# Editing a minibinder against an FeS cluster biogenesis domain-containing protein

Target sequence: MIGARGLPWVGMLAITDNAAEAIKSLTANADLPEGGGLRIAATNPDQGLELSLAAQPVEQDTVLSGDGVSVFLEATAAQVLDDMVLDVQPITTAEGNEELRFAIAPQAPEGASEG

Starting minibinder, 94 residues long: SSLRERLEKRFRKFLSELVKELKKLNIKYQLVSLEFMREGRLYSIYNLFFKVEKNGEPVLFMLMAAIPDSEEDFEKMLKEFKKEFEEKLKKALN

Here is the predicted structure of the unmutated complex.
Amino acid sequence: MIGARGLPWVGMLAITDNAAEAIKSLTANADLPEGGGLRIAATNPDQGLELSLAAQPVEQDTVLSGDGVSVFLEATAAQVLDDMVLDVQPITTAEGNEELRFAIAPQAPEGASEG
Amino acid sequence: SSLRERLEKRFRKFLSELVKELKKLNIKYQLVSLEFMREGRLYSIYNLFFKVEKNGEPVLFMLMAAIPDSEEDFEKMLKEFKKEFEEKLKKALN
Repeated sequence: MIGARGLPWVGMLAITDNAAEAIKSLTANADLPEGGGLRIAATNPDQGLELSLAAQPVEQDTVLSGDGVSVFLEATAAQVLDDMVLDVQPITTAEGNEELRFAIAPQAPEGASEG
Repeated sequence: SSLRERLEKRFRKFLSELVKELKKLNIKYQLVSLEFMREGRLYSIYNLFFKVEKNGEPVLFMLMAAIPDSEEDFEKMLKEFKKEFEEKLKKALN
């Protein structure tokens, strides 16, 4: 859940409990070794971010870890995601295929919605 | 609904049909999307994690897709996606 307080003084991507749980499930389903995680990289610094699963971070990745969950941020992605929150909405289709809809949004500093 | 929403729905239908064509291979996929708002623009990237069994052992491969802004580019994207899917599936089964 994206918290109302956010963590702007941290200066890094915040990860909700739901997103952390989803990442744990993704890495388990992919049979990644302990220490594997979700990697977020910028393929185009002006536009898009890519998600992938990685057994280990690439050199110079920013590593966010805790509670058995790891997220690796490529250097450009780490800068773009500063002060952002990663959240997720899991969806199961009628065919039984799973969809995870991650969303990245600005952290909402207290009072920021007006100014 | 917006063009993007319609194309995203068509992409999901395309994925479902693609996997149904290969039902004997017991192919499953997990769609992981990332939505990102920057400077008033919404960016959406899809990562598809496919699992197929070869001799009782799972083999995983991934494809990525970004939904284009036009139907013409969308149709081109689907053709390239299917080509890449078939190439990676063939590699996974060998």

The site on the target, an FeS cluster biogenesis domain-containing protein, included the strand segments Glu50 to Leu53 and Asn97 to Ile104, along with nearby helices and loops. It mixed hydrophobic side chains, such as Leu49, Leu51, Val80 and Phe102, with charged ones, such as Asp31, Glu95, Glu99 and Arg101.

All structures were computer models, and effects on binding were predicted from them rather than measured. In each round, a script made one edit to the binder, working from the best design so far.

## Round 1: Leu31→Phe

Leu31 lay in the binder's first strand. Its contacts were unknown, since the starting design could not be placed reliably on the target. Carrying Leu31→Phe, the binder was predicted to bind better than the starting design.

Phe31 formed a backbone hydrogen bond with target Leu100, as paired strands do. Leucine has the same backbone groups, so the ring probably helped indirectly, perhaps by settling the strand in place. The edit was kept.

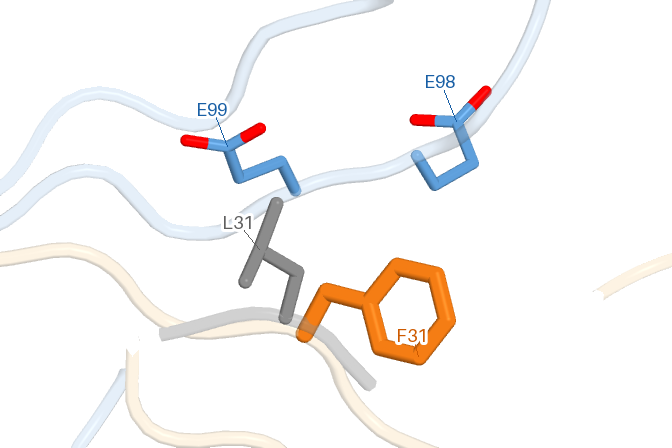
Leu31→Phe, with the old side chain in gray, the new one in orange, and target Glu98 and Glu99 in blue. Here and below, any dashes link polar atoms that lie close in one sampled model; a bond that most other predictions lack is treated as absent in the text.

## Round 2: Lys13→Trp

Lys13, in the binder's first helix, only grazed target Glu95. Lys13→Trp was modeled, and it appeared to impair binding severely compared with the best design so far.

The variant could no longer be placed with confidence. The bulky ring or the lost positive charge may have been responsible, but so faint a contact explained little. Lys13 stayed.

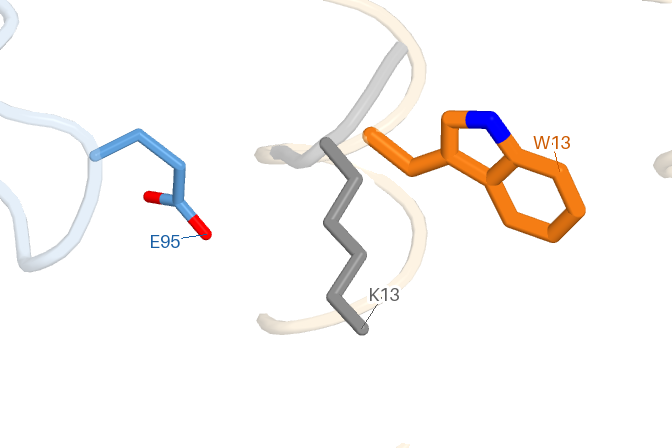
Lys13→Trp laid onto the earlier design's pose, with target Glu95.

## Round 3: Asn47→Phe

Asn47, in the binder's second strand, made marginal contact with target Leu51. Relative to the best design so far, Asn47→Phe made the predicted interaction much stronger.

Phe47 rested against target Glu50 and Leu51. Binder Ser16 also gained a hydrogen bond to target Asn97, while binder Phe31 and Ile45 settled against target Asn97 and Leu49, respectively. A hydrophobic side chain probably suited this leucine-bearing surface better than a polar amide, which is costly to remove from water. The edit was carried forward.

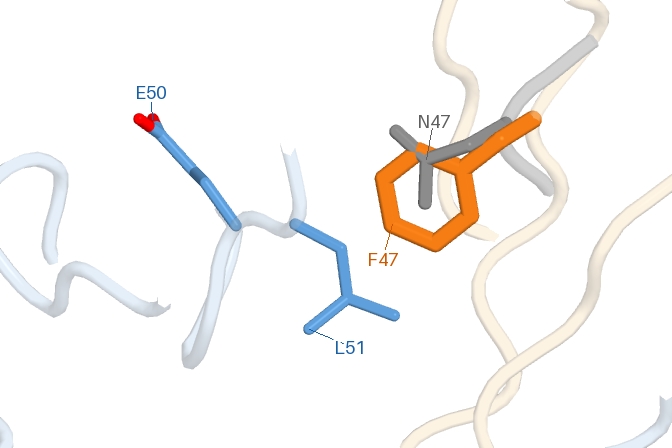
Asn47→Phe, with target Glu50 and Leu51.

## Round 4: Lys13→Asn

Binder Lys13 still lay just within reach of target Glu95. With Lys13→Asn, the binder was predicted to bind less well than the best design so far.

Asn13 kept that faint contact, but binder Glu35 lost its salt bridge with target Arg101. Both replacements of Lys13 removed a positive charge near an acidic loop residue, so longer-range attraction may have mattered. The edit was dropped.

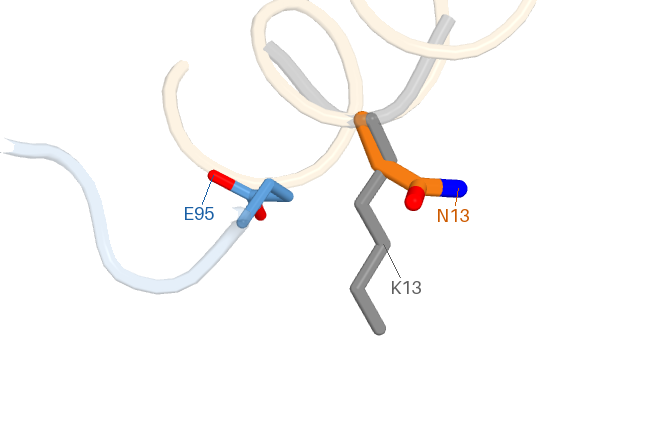
Lys13→Asn, with target Glu95.

## Round 5: Phe49→Val

Phe49, in the second strand, lay against target Ser52 and Leu53. When modeled, Phe49→Val appeared to leave binding essentially unaffected.

Val49 held on to Leu53, and binder Phe47 now reached both target residues. That neighbor may have compensated for the smaller side chain. Phe49 was retained.

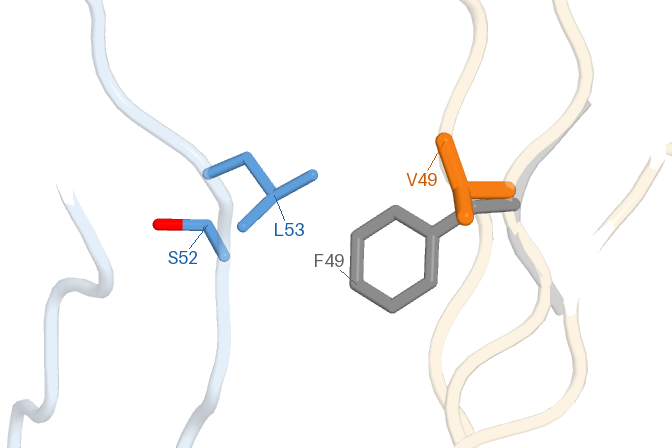
Phe49→Val, with target Ser52 and Leu53.

## Round 6: Arg12→Glu

Arg12, in the first helix, touched target Thr93 and formed a salt bridge with target Glu99, but sat near the target's positive Arg101. Arg12→Glu made the computed interaction neither clearly stronger nor weaker.

Glu12 formed a salt bridge with target Arg101, which lost its bridge to binder Glu35. The new negative charge also lay near target Glu95 and Glu99. On this mixed patch, either charge seemed to bring both attraction and repulsion. Arg12 stayed.

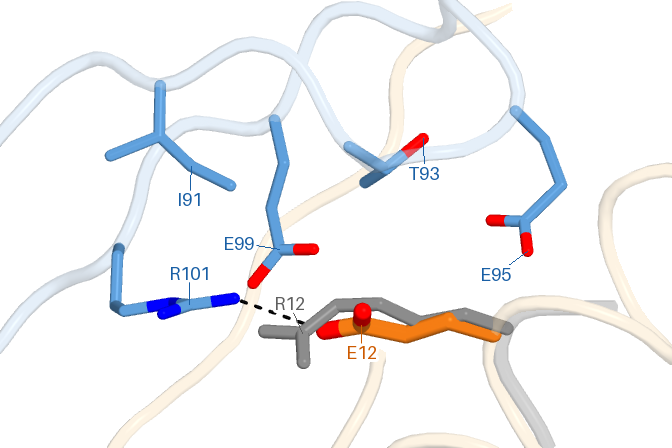
Arg12→Glu, with target Thr93, Glu95, Glu99 and Arg101.

## Round 7: Arg38→Lys

Arg38, in the first strand, leaned on target Val80. Carrying Arg38→Lys, the binder was about unchanged in predicted binding.

Lys38 kept the charge but found no lasting partner on the target, which suggested that the arginine's contact contributed little. The edit was not adopted.

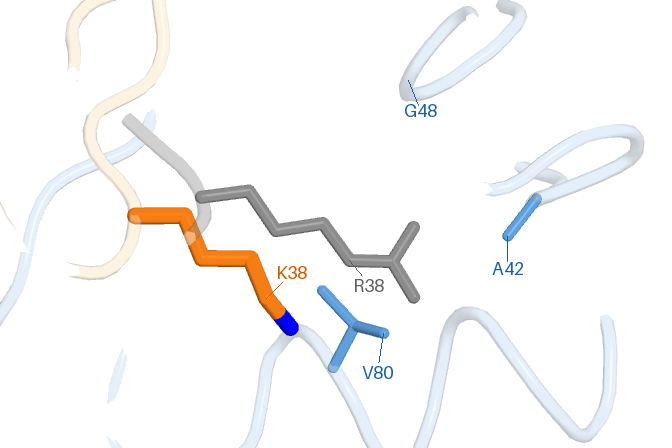
Arg38→Lys, with target Ala42, Gly48 and Val80.

## Round 8: Tyr43→Met

Tyr43, in the second strand, covered target Gln47 and Gly48. In the model, Tyr43→Met seemed to leave binding much as it was.

Met43 only brushed Gln47. Binder Glu35 lost its salt bridge to target Arg101, and binder Arg38 parted from target Val80. The contacts did not explain why these losses were tolerated. Tyr43 remained.

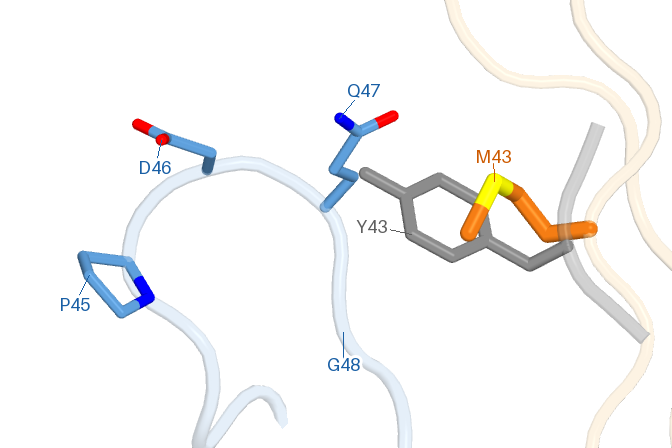
Tyr43→Met, with target Pro45, Asp46, Gln47 and Gly48.

## Round 9: Tyr29→Thr

Tyr29, in the first strand, had only light contact with target Asn97. Relative to the best design so far, Tyr29→Thr made the predicted interaction much weaker.

Thr29 had no persistent target contact. Binder Arg12, Phe31 and Glu35 lost their respective contacts with target Thr93, Asn97 and Arg101, although binder Phe36 gained packing against target Val80 and Leu81. Such scattered changes suggested that the tyrosine helped position the wider binding face. The edit was discarded.

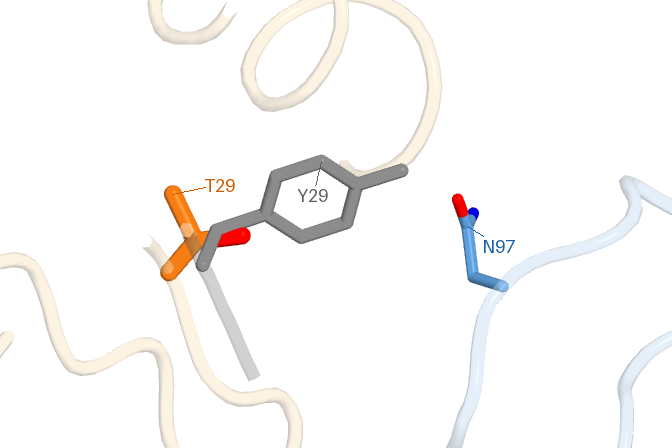
Tyr29→Thr, with target Asn97.

## Round 10: Pro58→Ser

Pro58, in the binder's third strand, sat against target Asp31. With Pro58→Ser, the binder was expected to bind about as well as the best design so far.

Ser58 kept the contact and added a hydrogen bond to Asp31, but binder Glu53 now lay near that same negative residue. Repulsion, or competition from water, may have offset the new bond. Pro58 stayed.

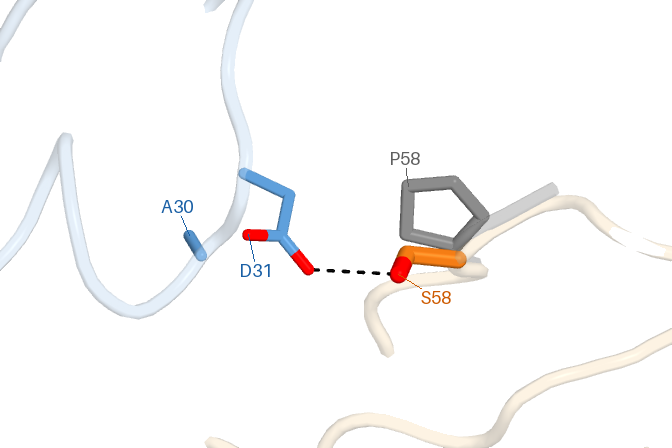
Pro58→Ser, with target Ala30 and Asp31.

## Round 11: Tyr43→Phe

Binder Tyr43 still rested on target Gln47 and Gly48. Tyr43→Phe, which removed only the hydroxyl, was modeled and appeared to enhance binding.

Phe43 preserved these contacts. Binder Phe36 shifted from target Gly48 to Val80, and binder Ile45 reached Gly48. Since methionine had brought no gain, a ring without a polar tip may have let this hydrophobic cluster fit more closely. The edit was kept.

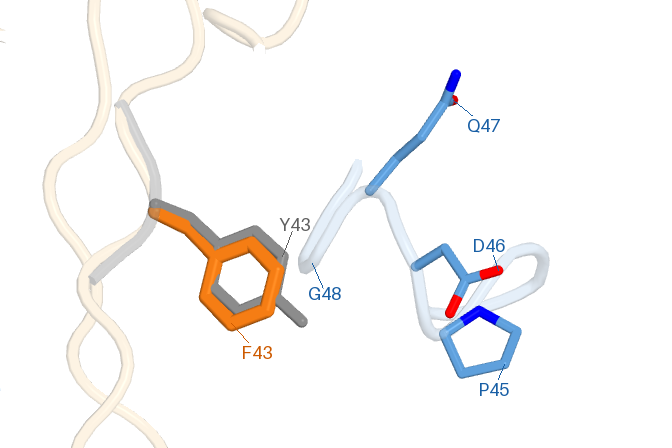
Tyr43→Phe, with target Pro45, Asp46, Gln47 and Gly48.

## Round 12: Arg12→Gln

Binder Arg12 still touched target Thr93 and paired with target Glu99, close to target Arg101. Against the best design so far, Arg12→Gln made the computed interaction weaker.

Gln12 offered Glu99 only a hydrogen bond, and the previous round's shifts of binder Phe36 and Ile45 were reversed. Arginine and glutamate had each found a salt bridge, which neutral glutamine could not form. That may explain the difference, though glutamate was tried on an earlier design. Arg12 was retained.

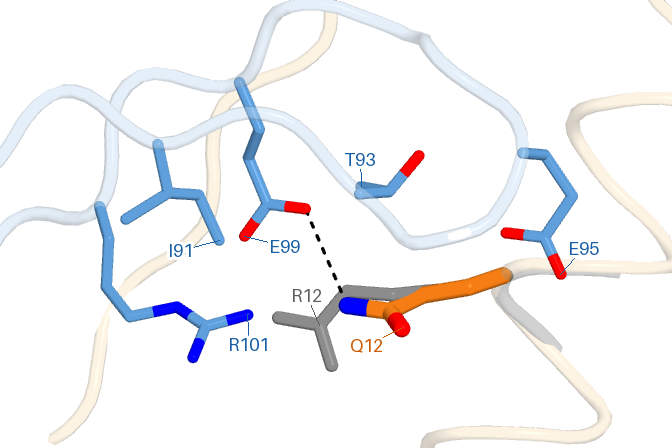
Arg12→Gln, with target Thr93, Glu95, Glu99 and Arg101.

## Round 13: Met37→Leu

Met37, in the first strand, skimmed target Ile104. Carrying Met37→Leu, the binder showed no clear change in predicted binding.

Leu37 made a backbone hydrogen bond with Ile104. That bond did not involve the side chain, and the two similarly sized hydrophobic residues seemed interchangeable. Met37 remained.

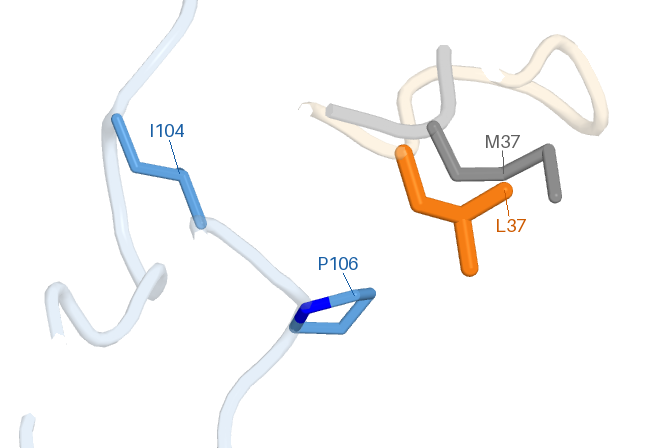
Met37→Leu, with target Ile104 and Pro106.

## Round 14: Phe47→Leu

Binder Phe47 lay across target Glu50 and Leu51. Once modeled, Phe47→Leu appeared to make little difference to binding.

Leu47 retained only Leu51. Binder Val32 gained contact with target Leu26, while binder Gln30 and Ile45 lost target Leu100 and Gly48, respectively. Together with the asparagine result, this suggested that hydrophobic contact with target Leu51 mattered more than aromaticity. Phe47 stayed.

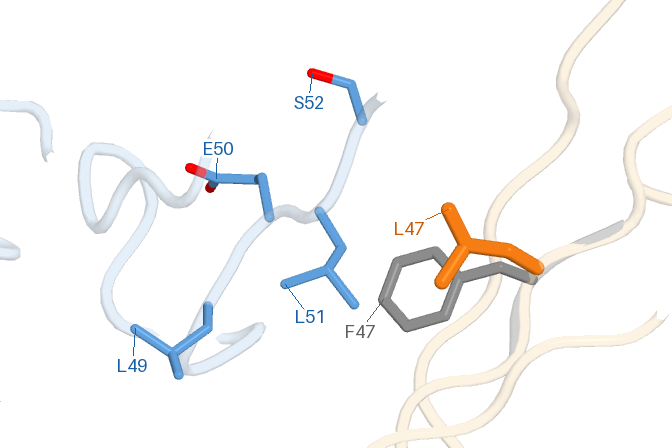
Phe47→Leu, with target Leu49, Glu50, Leu51 and Ser52.

## Round 15: Lys9→Gln

Lys9, in the first helix, scarcely reached target Glu95. Relative to the best design so far, Lys9→Gln left the predicted interaction about as strong.

Gln9 made the same glancing contact, and binder Tyr29 lost a hydrogen bond to target Asn97. Neither that bond nor the lysine's charge seemed essential. The edit was not taken forward.

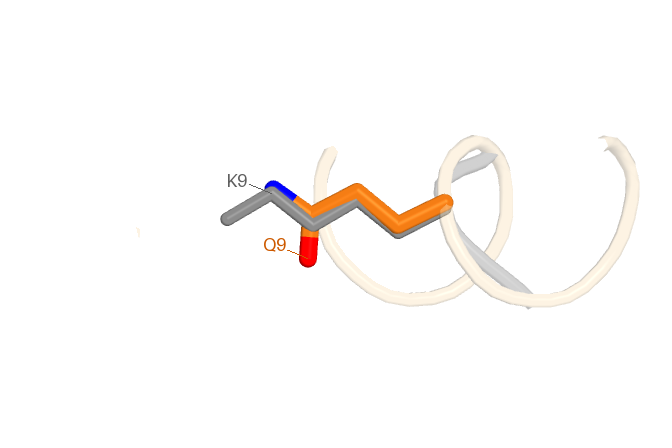
Lys9→Gln, with no target residue near enough to be drawn.

## Round 16: Leu34→Arg

Leu34, in the first strand, nestled among target Leu49, Leu51, Phe102, Ala103 and Ile104. With Leu34→Arg, the binder was predicted to bind far less well than the best design so far.

No reliable arrangement of the complex emerged. Arginine would probably have buried a charge in a hydrophobic patch, with nothing to replace the water around it. Leu34 was retained.

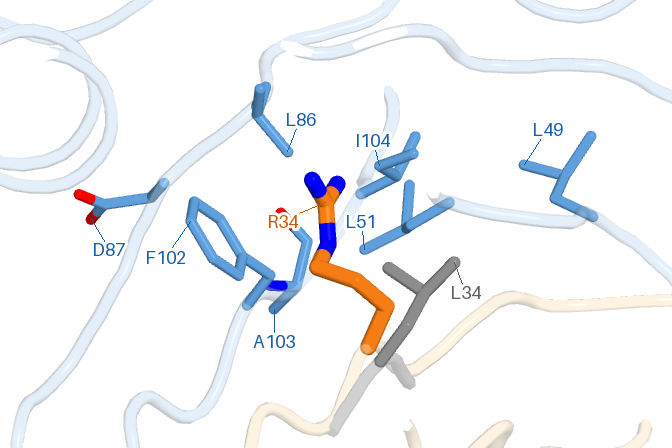
Leu34→Arg laid onto the earlier design's pose, with target Leu49, Leu51, Phe102, Ala103 and Ile104.

## Round 17: Ser33→Arg

Ser33, in the first strand, hydrogen-bonded to target Glu99, while its backbone paired with target Leu100 and Phe102. Ser33→Arg was modeled, and it appeared to impair binding greatly.

Arg33 kept the backbone bonds but merely lay against Glu99, with its charge near target Arg101. Binder Arg12 lost its salt bridge to Glu99, and binder Leu34 lost contact with target Ala103. Crowding and repulsion probably compounded the loss of serine's hydrogen bond. The edit was dropped.

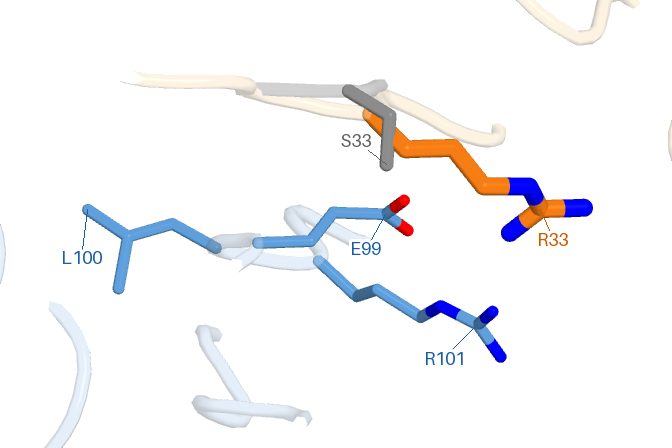
Ser33→Arg, with target Glu99, Leu100 and Arg101.

## Round 18: Ala66→Gln

Ala66, in the third strand, just reached target Gln47. Compared with the best design so far, Ala66→Gln made the modeled interaction weaker.

Gln66 hydrogen-bonded to the backbone of target Gly48, but binder Met62 came away from target Ser52. Accommodating the longer polar side chain may have cost more than the bond returned. Ala66 stayed.

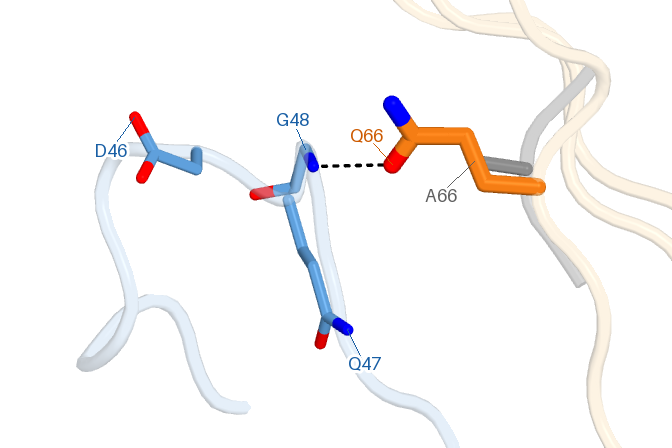
Ala66→Gln, with target Asp46, Gln47 and Gly48.

## Round 19: Ser33→Ala

Binder Ser33 still held its hydrogen bond to target Glu99 and its backbone bonds to target Leu100 and Phe102. Carrying Ser33→Ala, the binder was poorer in predicted binding than the best design so far.

Ala33 preserved the backbone pairing and touched target Glu99 and Arg101. Binder Tyr46 gained a hydrogen bond to Arg101, but binder Leu34 again lost target Ala103. Both a small and a large replacement had fared worse, suggesting that serine's hydroxyl itself was useful. Ser33 remained.

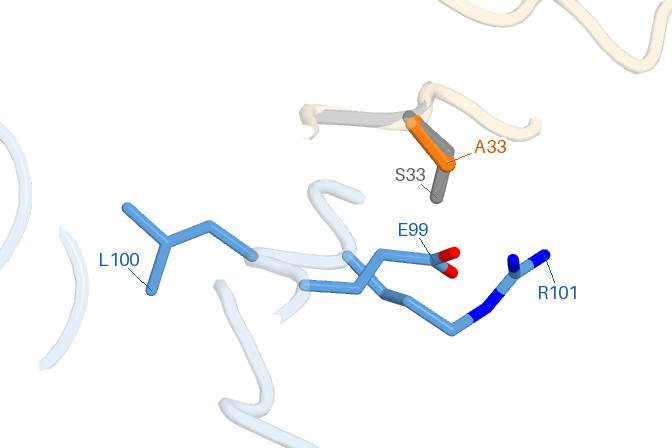
Ser33→Ala, with target Glu99, Leu100 and Arg101.

## The resulting design

The best design overall carried Leu31→Phe, Asn47→Phe and Tyr43→Phe. It had a confidently modeled interface and was predicted to bind far better than the starting design.

Final sequence: SSLRERLEKRFRKFLSELVKELKKLNIKYQFVSLEFMREGRLFSIYFLFFKVEKNGEPVLFMLMAAIPDSEEDFEKMLKEFKKEFEEKLKKALN

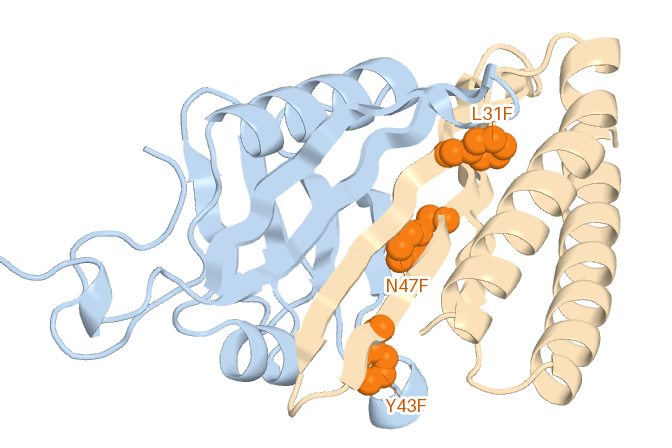
The whole final complex, with the target in pale blue, the binder in pale orange and the side chains that differ from the start as orange spheres.

## What this target wants from a binder

The predictions favored a binder strand paired with the target's backbone, with binder positions 31, 33 and 35 running along target Leu100, Phe102 and Ile104. On that strand, they preferred phenylalanine to leucine at 31, a small hydrogen-bonding serine at 33, and hydrophobic leucine at 34, facing the patch around target Leu49, Leu51 and Phe102.

On the binder's second strand, they favored nonpolar side chains: phenylalanine or leucine at 47 against target Leu51, and phenylalanine at 43 over target Gln47 and Gly48. In the first helix, they favored a residue at 12 able to form a salt bridge with target Glu99 or Arg101. Binder Lys13 and Tyr29 also appeared worth preserving despite their modest contacts, whereas binder positions 9, 37, 38, 49 and 58 each tolerated the one replacement tried.

The models argued most strongly against arginine at binder position 33 or 34, tryptophan at 13 and threonine at 29. They also disfavored asparagine at 13, alanine at 33 and glutamine at 12 or 66. New hydrogen bonds at binder positions 37, 58 and 66 brought no predicted gain, and every predicted improvement came from placing a hydrophobic ring on a strand facing the target.